# Designing a minibinder against a DUF4174 protein

How do you grip a surface where greasy side chains sit among charges of both signs? That is the problem posed by this site on a DUF4174 domain-containing protein from Methylobacteriaceae. Tryptophan and methionine offer something to bury, but lysines, arginines and acidic residues lie close by, and covering a charge without giving it a partner is costly.

The target sequence, which may be one domain of the protein: MMDSITPAKAEHDPLARYRWTARVLVVLAADPESPDLAEQKRQIESLKDGAAERELVVVQPPAGSAEATALRTWLGLSSEPFQAVLVGKDGGVKLRAAKPIMAPELVATIDAMPMRQDEMRRRTRSP

The starting binder, a helical protein of 91 residues: DEIFESPSGRVRLRDALYMLYEFARNHPEIFAELMEKNPGSKAEAFREFLRKNREELERIAAEHPGVYSALLGMSDVKLLVVLERLPEYMQ

Here is the predicted structure of the unmutated complex.
């Protein structure tokens, strides 16, 4: 029986559709009623337009789904009940936590990235 | 803040990278094909990409009008450096 979560290793990146176009916050919870999941959702909501400004997409597959399992395998995550992972546009993991990542940390991490800093500079320069 | 020189002008590397990034956002499949080329053909593939997409690239870089032409005129070595820097830039 083939491994149902990683049928092909490097060629089947479950986040490939986001490569070069978006940063991804992957949110994995074993329990849909998890307090950590609720807190992570509040932190994401508190960003308001700031997530879109930073081209940040949230991926939260259903608990126990094949997609959730594939993401855990692809990202090399342990079997913690809650995990949050920030993945850059280059496909690299930038943050990984077994607890909710706070909005200020998401913002600070993204705003330190070279392309993001150039975007902010271009907005402050007058024609 | 690196400045690259070519017969067709000087360009800040970050302005070239930004133009390419904006194109990649809109056309990720075209860009992925370029990045997958082996090094022996990658510089010429990059020039062909630049020629085929001139109008859109010049539109993206309209506020920096020398970027496209400076990039197209670069040596193979410099073009490959630009392509190597894109993943680091596009985190």
């Amino acid at each position: 029986m083939m491994d149902s979560i990683t049928p092909a290793k490097a060629e089947h990146d479950p986040l490939a559709r986001y490569r070069w176009t978006a940063r991804v916050l992957v949110v994995l919870a074993a329990d849909p009623e998890s307090p950590d999941l609720a807190e992570q959702k509040r932190q994401i909501e508190s960003l308001k337009d700031g997530a879109a400004e930073r081209e940040l997409v949230v991926v939260q597959p259903p608990a126990g789904s094949a997609e959730a399992t594939a993401l855990r395998t692809w990202l090399g995550l342990s079997s913690e009940p809650f995990q949050a992972v920030l993945v850059g546009k280059d496909g690299g993991v930038k943050l990984r936590a077994a607890k909710p990542i706070m909005a200020p940390e998401l913002v600070a991490t993204i705003d330190a990235m070279p392309m993001r800093q150039d975007e902010m500079r271009r907005r402050t320069r007058s024609p | 803040d690196e400045i690259f020189e070519s017969p067709s002008g000087r360009v800040r590397l970050r302005d070239a990278l930004y133009m390419l990034y904006e194109f990649a956002r809109n056309h990720p499949e075209i860009f992925a094909e370029l990045m997958e080329k082996n090094p022996g053909s990658k510089a010429e593939a990059f020039r062909e990409f630049l020629r085929k997409n001139r109008e859109e690239l010049e539109r993206i870089a309209a506020e920096h009008p020398g970027v496209y032409s400076a990039l197209l005129g670069m040596s193979d070595v410099k073009l490959l450096v630009v392509l190597e820097r894109l993943p680091e830039y596009m985190q």

All structures and binding effects here are computed, and none has been tested experimentally. Each variant carries one mutation in the binder and is compared with the parent sequence, the best design up to that point.

## 1. Met90→Tyr

Met90→Tyr is predicted to be damaging. The binder's Met90, in helix 5 near the C-terminus, rests against Trp20 in a target loop. With tyrosine there, the model cannot place the binder reliably, so there are no new contacts to explain the result. Methionine stays.

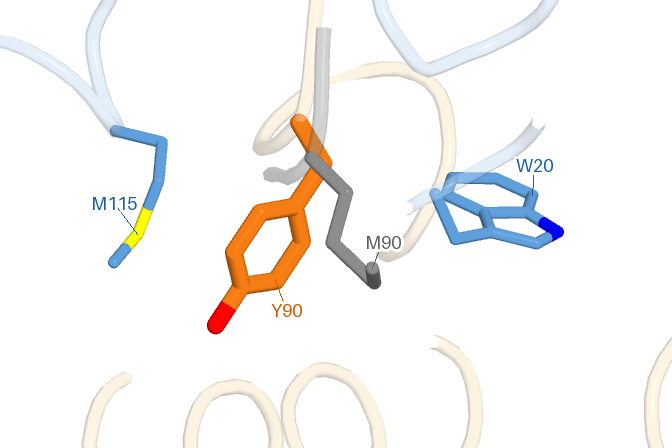
Met90→Tyr near target Trp20 and Met115, with the old side chain in gray, the new one in orange and target residues in blue. Each close-up shows one of several predicted models, with close polar atoms joined by dashes; a bond that most other predictions lack is treated as absent in the text.

## 2. Ala32→Gln

Ala32→Gln is predicted to be advantageous. Alanine at this helix 2 position has no consistent contact with the target. Glutamine reaches target Ala10 and hydrogen-bonds to Arg19 and Trp20, probably because it has both the length to cross the gap and an amide that can donate and accept.

Elsewhere, binder Gln91 gains a backbone hydrogen bond with target Lys89, while binder Arg25 loses some packing against target Glu55. Gln32 joins the parent sequence.

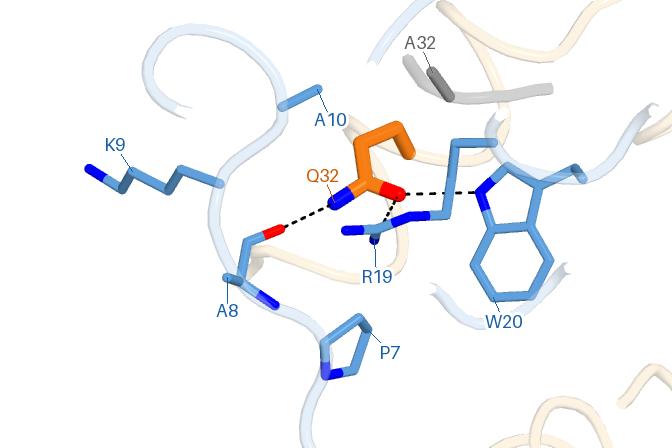
Ala32→Gln with target Ala10, Arg19 and Trp20.

## 3. Tyr18→Trp

The prediction for Tyr18→Trp is advantageous. From helix 1 of the binder, tyrosine leans on target Arg122. Tryptophan keeps that contact and spreads over Met115, Asp118 and Glu119 of the same target helix. Even charged residues have nonpolar stems, and the broader ring likely benefits from covering these along with the methionine. Trp18 is carried forward.

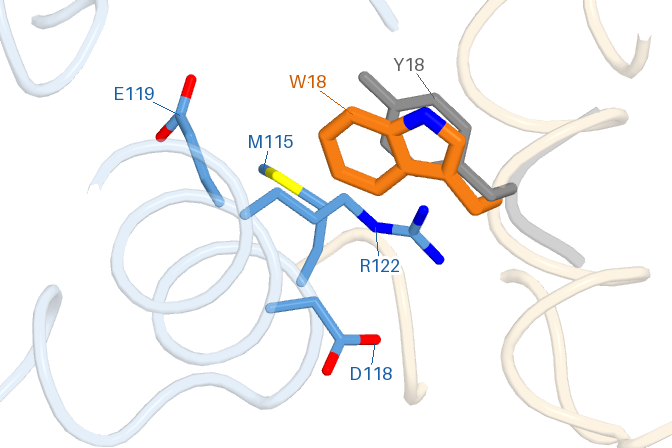
Tyr18→Trp with target Met115, Asp118, Glu119 and Arg122.

## 4. Arg14→Gln

Arg14→Gln is predicted to be tolerated, with no clear gain or loss. In the parent sequence, this helix 1 arginine forms a salt bridge with target Asp118 but sits near the positive Arg121. Glutamine stays against Asp118 and hydrogen-bonds to it, while binder Trp18 loses its contact with that aspartate. Giving up an attraction and a repulsion together may roughly cancel. Arg14 is retained.

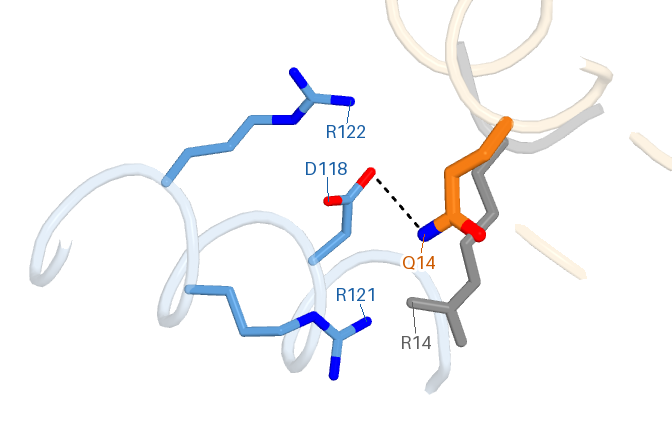
Arg14→Gln with target Asp118, Arg121 and Arg122.

## 5. Ala24→Glu

Ala24→Glu is predicted to be strongly damaging. The helix 1 alanine sits against target Trp20. Glutamate still touches the ring, but the hydrogen bond from binder Gln32 to Trp20 disappears. A bulky carboxylate that prefers water is plausibly a poor substitute for a methyl group in this spot, so alanine remains.

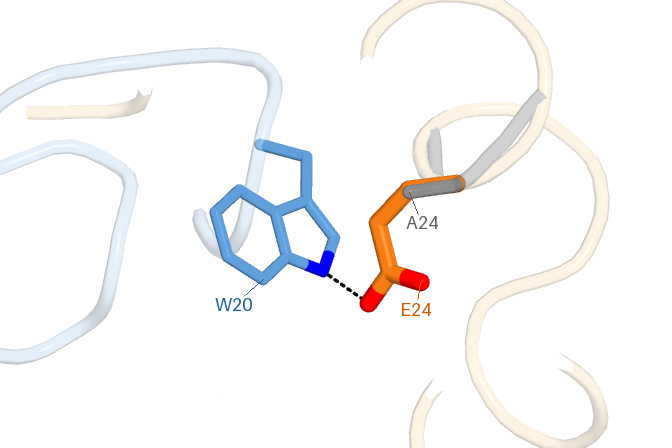
Ala24→Glu beside target Trp20, with the old binder laid onto the new pose.

## 6. Phe31→His

Phe31→His is expected to be severely damaging. Phenylalanine, in helix 2, lies against target Trp20. Histidine keeps that contact, adds one with Arg19 and hydrogen-bonds to Trp20, although binder Gln32 loses its own bond to the tryptophan. The new polar contact apparently cannot make up for a smaller, less hydrophobic ring. The parent sequence keeps Phe31.

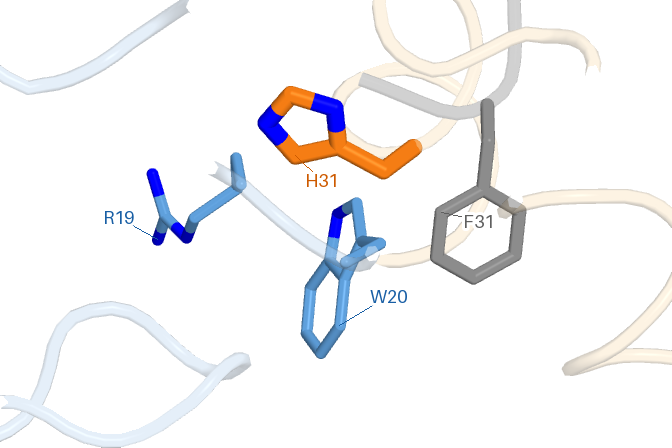
Phe31→His with target Arg19 and Trp20.

## 7. Glu36→Gln

Glu36→Gln comes out as damaging in the prediction. This helix 2 glutamate only grazes target Ala8 and Ala10, and glutamine makes no lasting contact. Such faint contacts do not explain the result. Losing a negative charge might matter near a site rich in basic residues, but that is conjecture. The mutation is dropped.

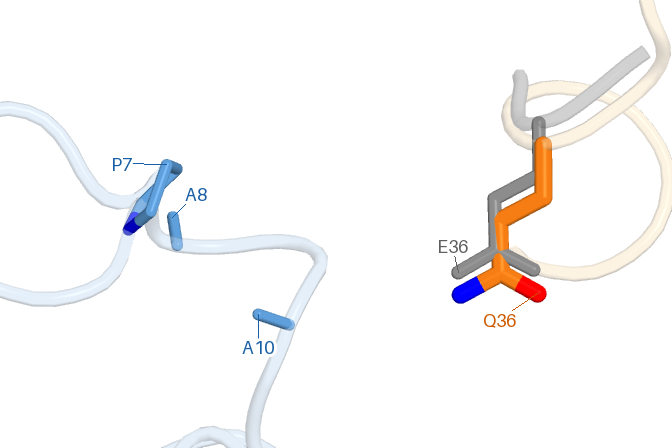
Glu36→Gln near target Pro7, Ala8 and Ala10.

## 8. Gln91→Arg

Gln91→Arg is predicted to be highly damaging. The binder's last residue lies against target Lys94 and Met113 and makes a backbone hydrogen bond with Arg23. Arginine preserves the packing, but the bond is gone and a positive charge now sits beside Lys94. Repulsion in this basic corner is the likely cost, and glutamine is kept.

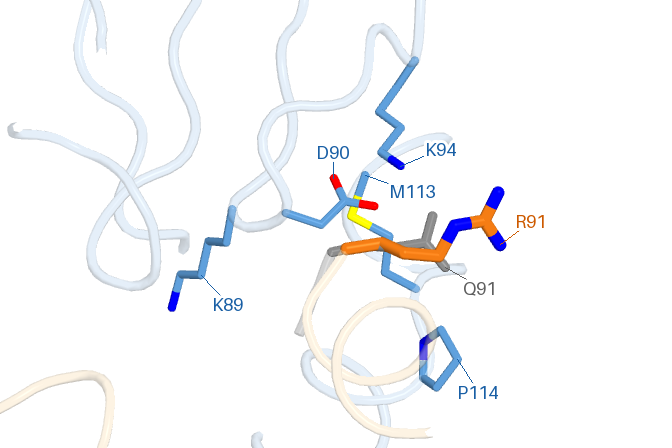
Gln91→Arg with target Lys89, Lys94 and Met113.

## 9. Met90→Phe

Met90→Phe is predicted to be strongly advantageous. Where methionine contacts only target Trp20, phenylalanine spans Trp20 and Met115, linking the loop and helix sides of the site. Binder Gln32 also recovers a hydrogen bond to target Arg19 that had lapsed in the parent sequence. Some contacts are given up: binder Arg14's salt bridge with Asp118, Tyr21's hydrogen bond to Glu55 and Tyr89's contact with Met115.

Tyrosine differs only by a hydroxyl, yet it was damaging here in the starting design. That suggests the space suits a ring with a nonpolar tip, although the two were tested in different backgrounds. Phe90 enters the parent sequence.

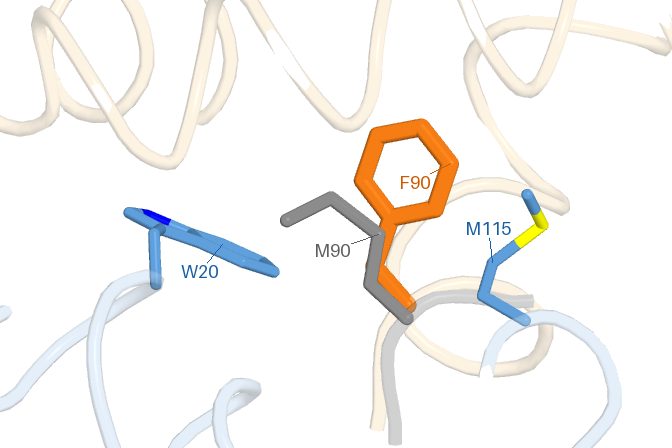
Met90→Phe with target Trp20 and Met115.

## 10. Phe31→Tyr

For Phe31→Tyr, the predicted effect is severely damaging. The parent's helix 2 phenylalanine meets target Trp20, but the tyrosine variant yields no trustworthy bound arrangement. Without one, the cause is uncertain. Together with the histidine result, it hints that polar atoms are unwelcome on this ring. Phe31 stays.

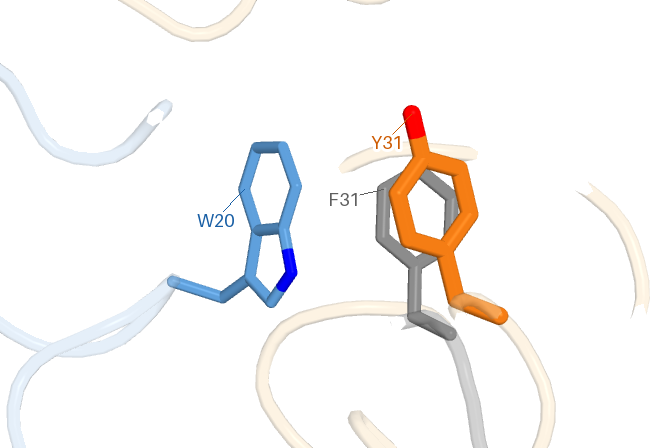
Phe31→Tyr beside target Trp20.

## 11. Phe31→Leu

Phe31→Leu is also predicted to be strongly damaging. Leucine still touches target Trp20, but binder Ala24 no longer does. New contacts from binder Tyr21, Tyr89 and Gln91 do not compensate. Since leucine is entirely nonpolar, hydrophobicity alone seems insufficient. All three substitutions point to a need for the size, flat shape and nonpolar character of phenylalanine, which is retained.

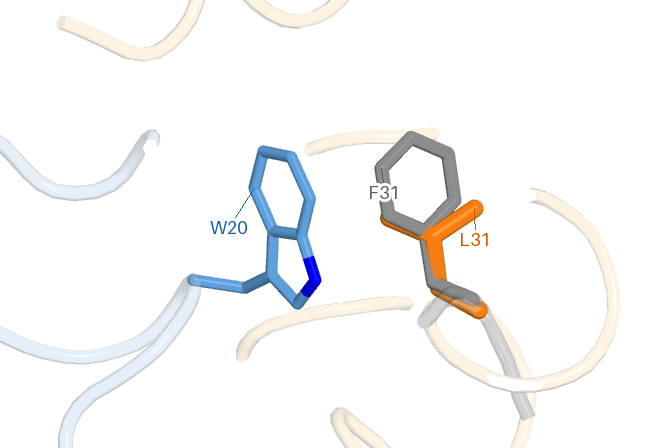
Phe31→Leu beside target Trp20.

## 12. Arg25→Ile

Arg25→Ile is predicted to be very damaging. The helix 1 arginine forms a salt bridge with target Glu55, despite lying near Lys89. Isoleucine merely brushes target Trp20, Thr21 and Lys89, and binder Ala24 and Pro28 both come away from Trp20. Although binder Tyr21 picks up a hydrogen bond to Glu55, the salt bridge and surrounding fit appear to be worth more than relief from the nearby positive charge. Arg25 remains.

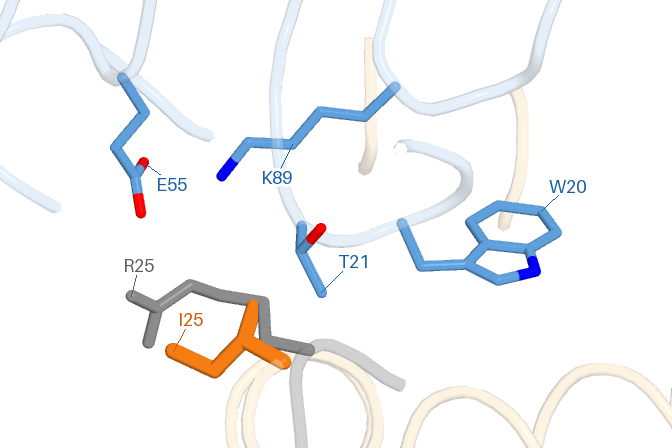
Arg25→Ile with target Trp20, Thr21, Glu55 and Lys89.

## 13. Phe90→Ile

Phe90→Ile is damaging, according to the prediction. Isoleucine keeps the contact with target Trp20 but exchanges Met115 for Lys89. Binder Tyr89 gains contacts with Met115 and Asp118, while neighboring Gln91 loses its hydrogen bonds to target Arg23 and Lys94. The shorter, branched side chain seems unable to bridge the site as the ring does, so Phe90 is kept.

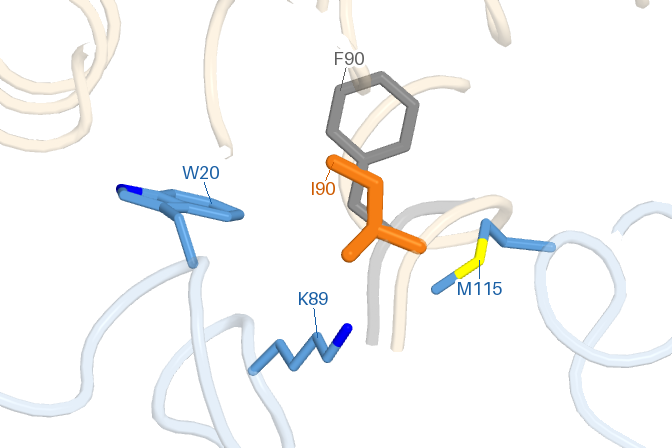
Phe90→Ile with target Trp20, Lys89 and Met115.

## 14. Tyr21→Gly

Tyr21→Gly is predicted to be severely damaging. This helix 1 tyrosine nestles against target Lys89 and Met115 and hydrogen-bonds to the lysine. Glycine leaves only a glancing contact with Met115. Binder Tyr89 and Phe90 find new contacts, but Trp18 loses target Glu119 and Pro87 loses target Trp20. Removing the side chain probably leaves a hole, and glycine may loosen the helix too. Tyrosine stays.

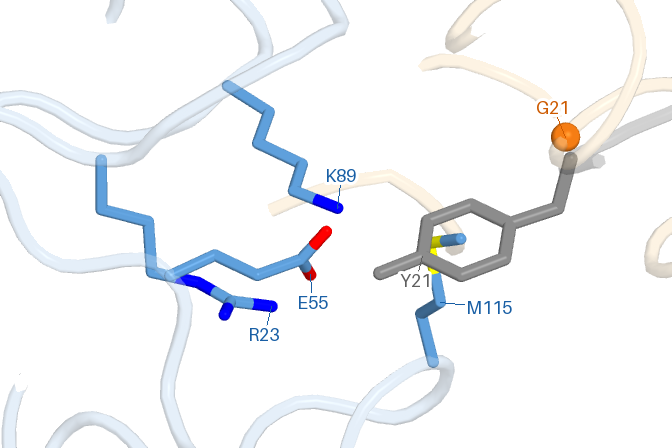
Tyr21→Gly with target Glu55, Lys89 and Met115.

## 15. Asp15→Arg

The charge reversal Asp15→Arg is predicted to be highly damaging. Aspartate, in helix 1, forms a salt bridge with target Arg122, whereas arginine finds no stable partner. Binder Trp18 also loses contact with target Glu119, and Phe90 with Met115. The ion pair plausibly helps seat the binder along the target helix. Asp15 is retained.

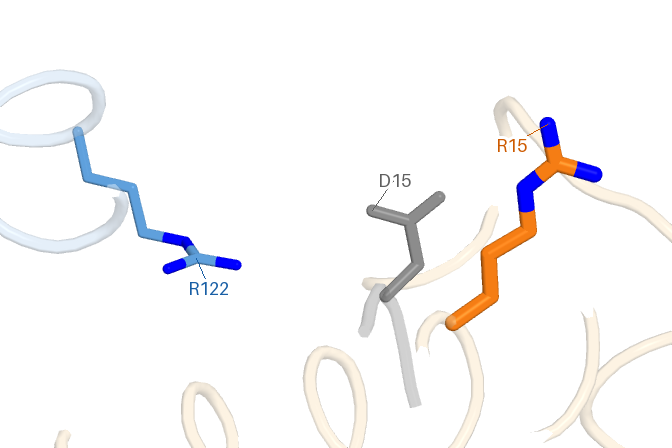
Asp15→Arg near target Arg122.

## 16. Pro87→Ile

Pro87→Ile is predicted to be strongly damaging. The helix 5 proline sits against target Trp20, while isoleucine only skims target Ile5 and Asp90. Binder Met35 comes into contact with Trp20, but Ala24 loses it, and Phe90 shifts from target Met115 to Lys89. Proline likely contributes both a compact surface and a backbone shape that positions the binder's C-terminus. The mutation is not adopted.

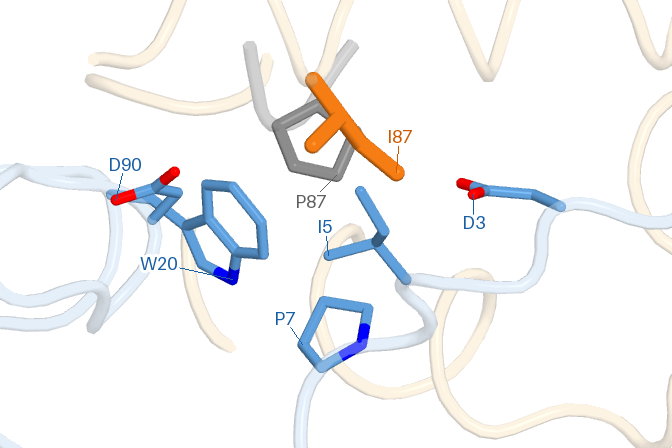
Pro87→Ile with target Ile5, Trp20 and Asp90.

## The final design

The best design is variant 9, which combines Tyr18→Trp + Ala32→Gln + Met90→Phe. It is predicted to be strongly advantageous relative to the start, and its interface is modeled with confidence.

Final sequence: DEIFESPSGRVRLRDALWMLYEFARNHPEIFQELMEKNPGSKAEAFREFLRKNREELERIAAEHPGVYSALLGMSDVKLLVVLERLPEYFQ

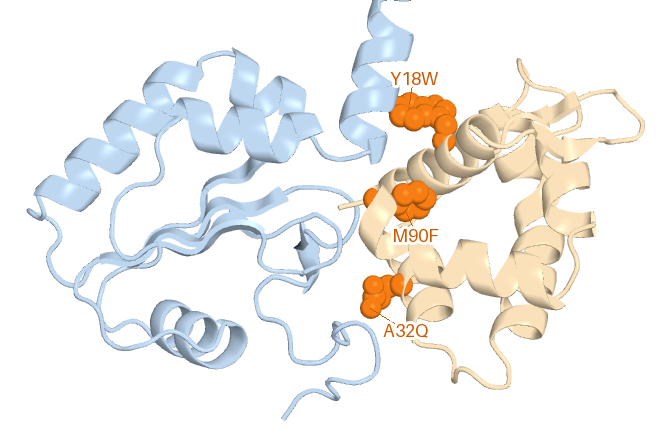
The whole final complex, with the target in pale blue, the binder in pale orange and side chains that differ from the start as orange spheres.

## What this target wants from a binder

The predictions favor a close, nonpolar enclosure for target Trp20, built from binder Ala24, Pro28, Phe31, Pro87 and Phe90. Phenylalanine is the best residue tested at both 31 and 90, and at 90 it also reaches target Met115. Binder Leu17, Trp18 and Tyr21 cover that methionine too, with the broad ring at 18 extending along the target helix and the tyrosine hydrogen-bonding to Lys89.

Around this core, the models favor matched polar partners: an acid at binder position 15 for target Arg122, a base at 25 for Glu55, a glutamine at 32 for Arg19 and Trp20, and a neutral amide at 91 beside Lys94. Position 14 accepts arginine or glutamine, while 36 prefers glutamate to glutamine for unclear reasons.

The changes predicted to hurt are a charge at 24, polar rings or aliphatic replacements for the two phenylalanines, positive charges at 15 or 91, and loss of Tyr21, Arg25 or Pro87. The modeled gains come from side chains that reach more of the target while leaving the fit around Trp20 intact.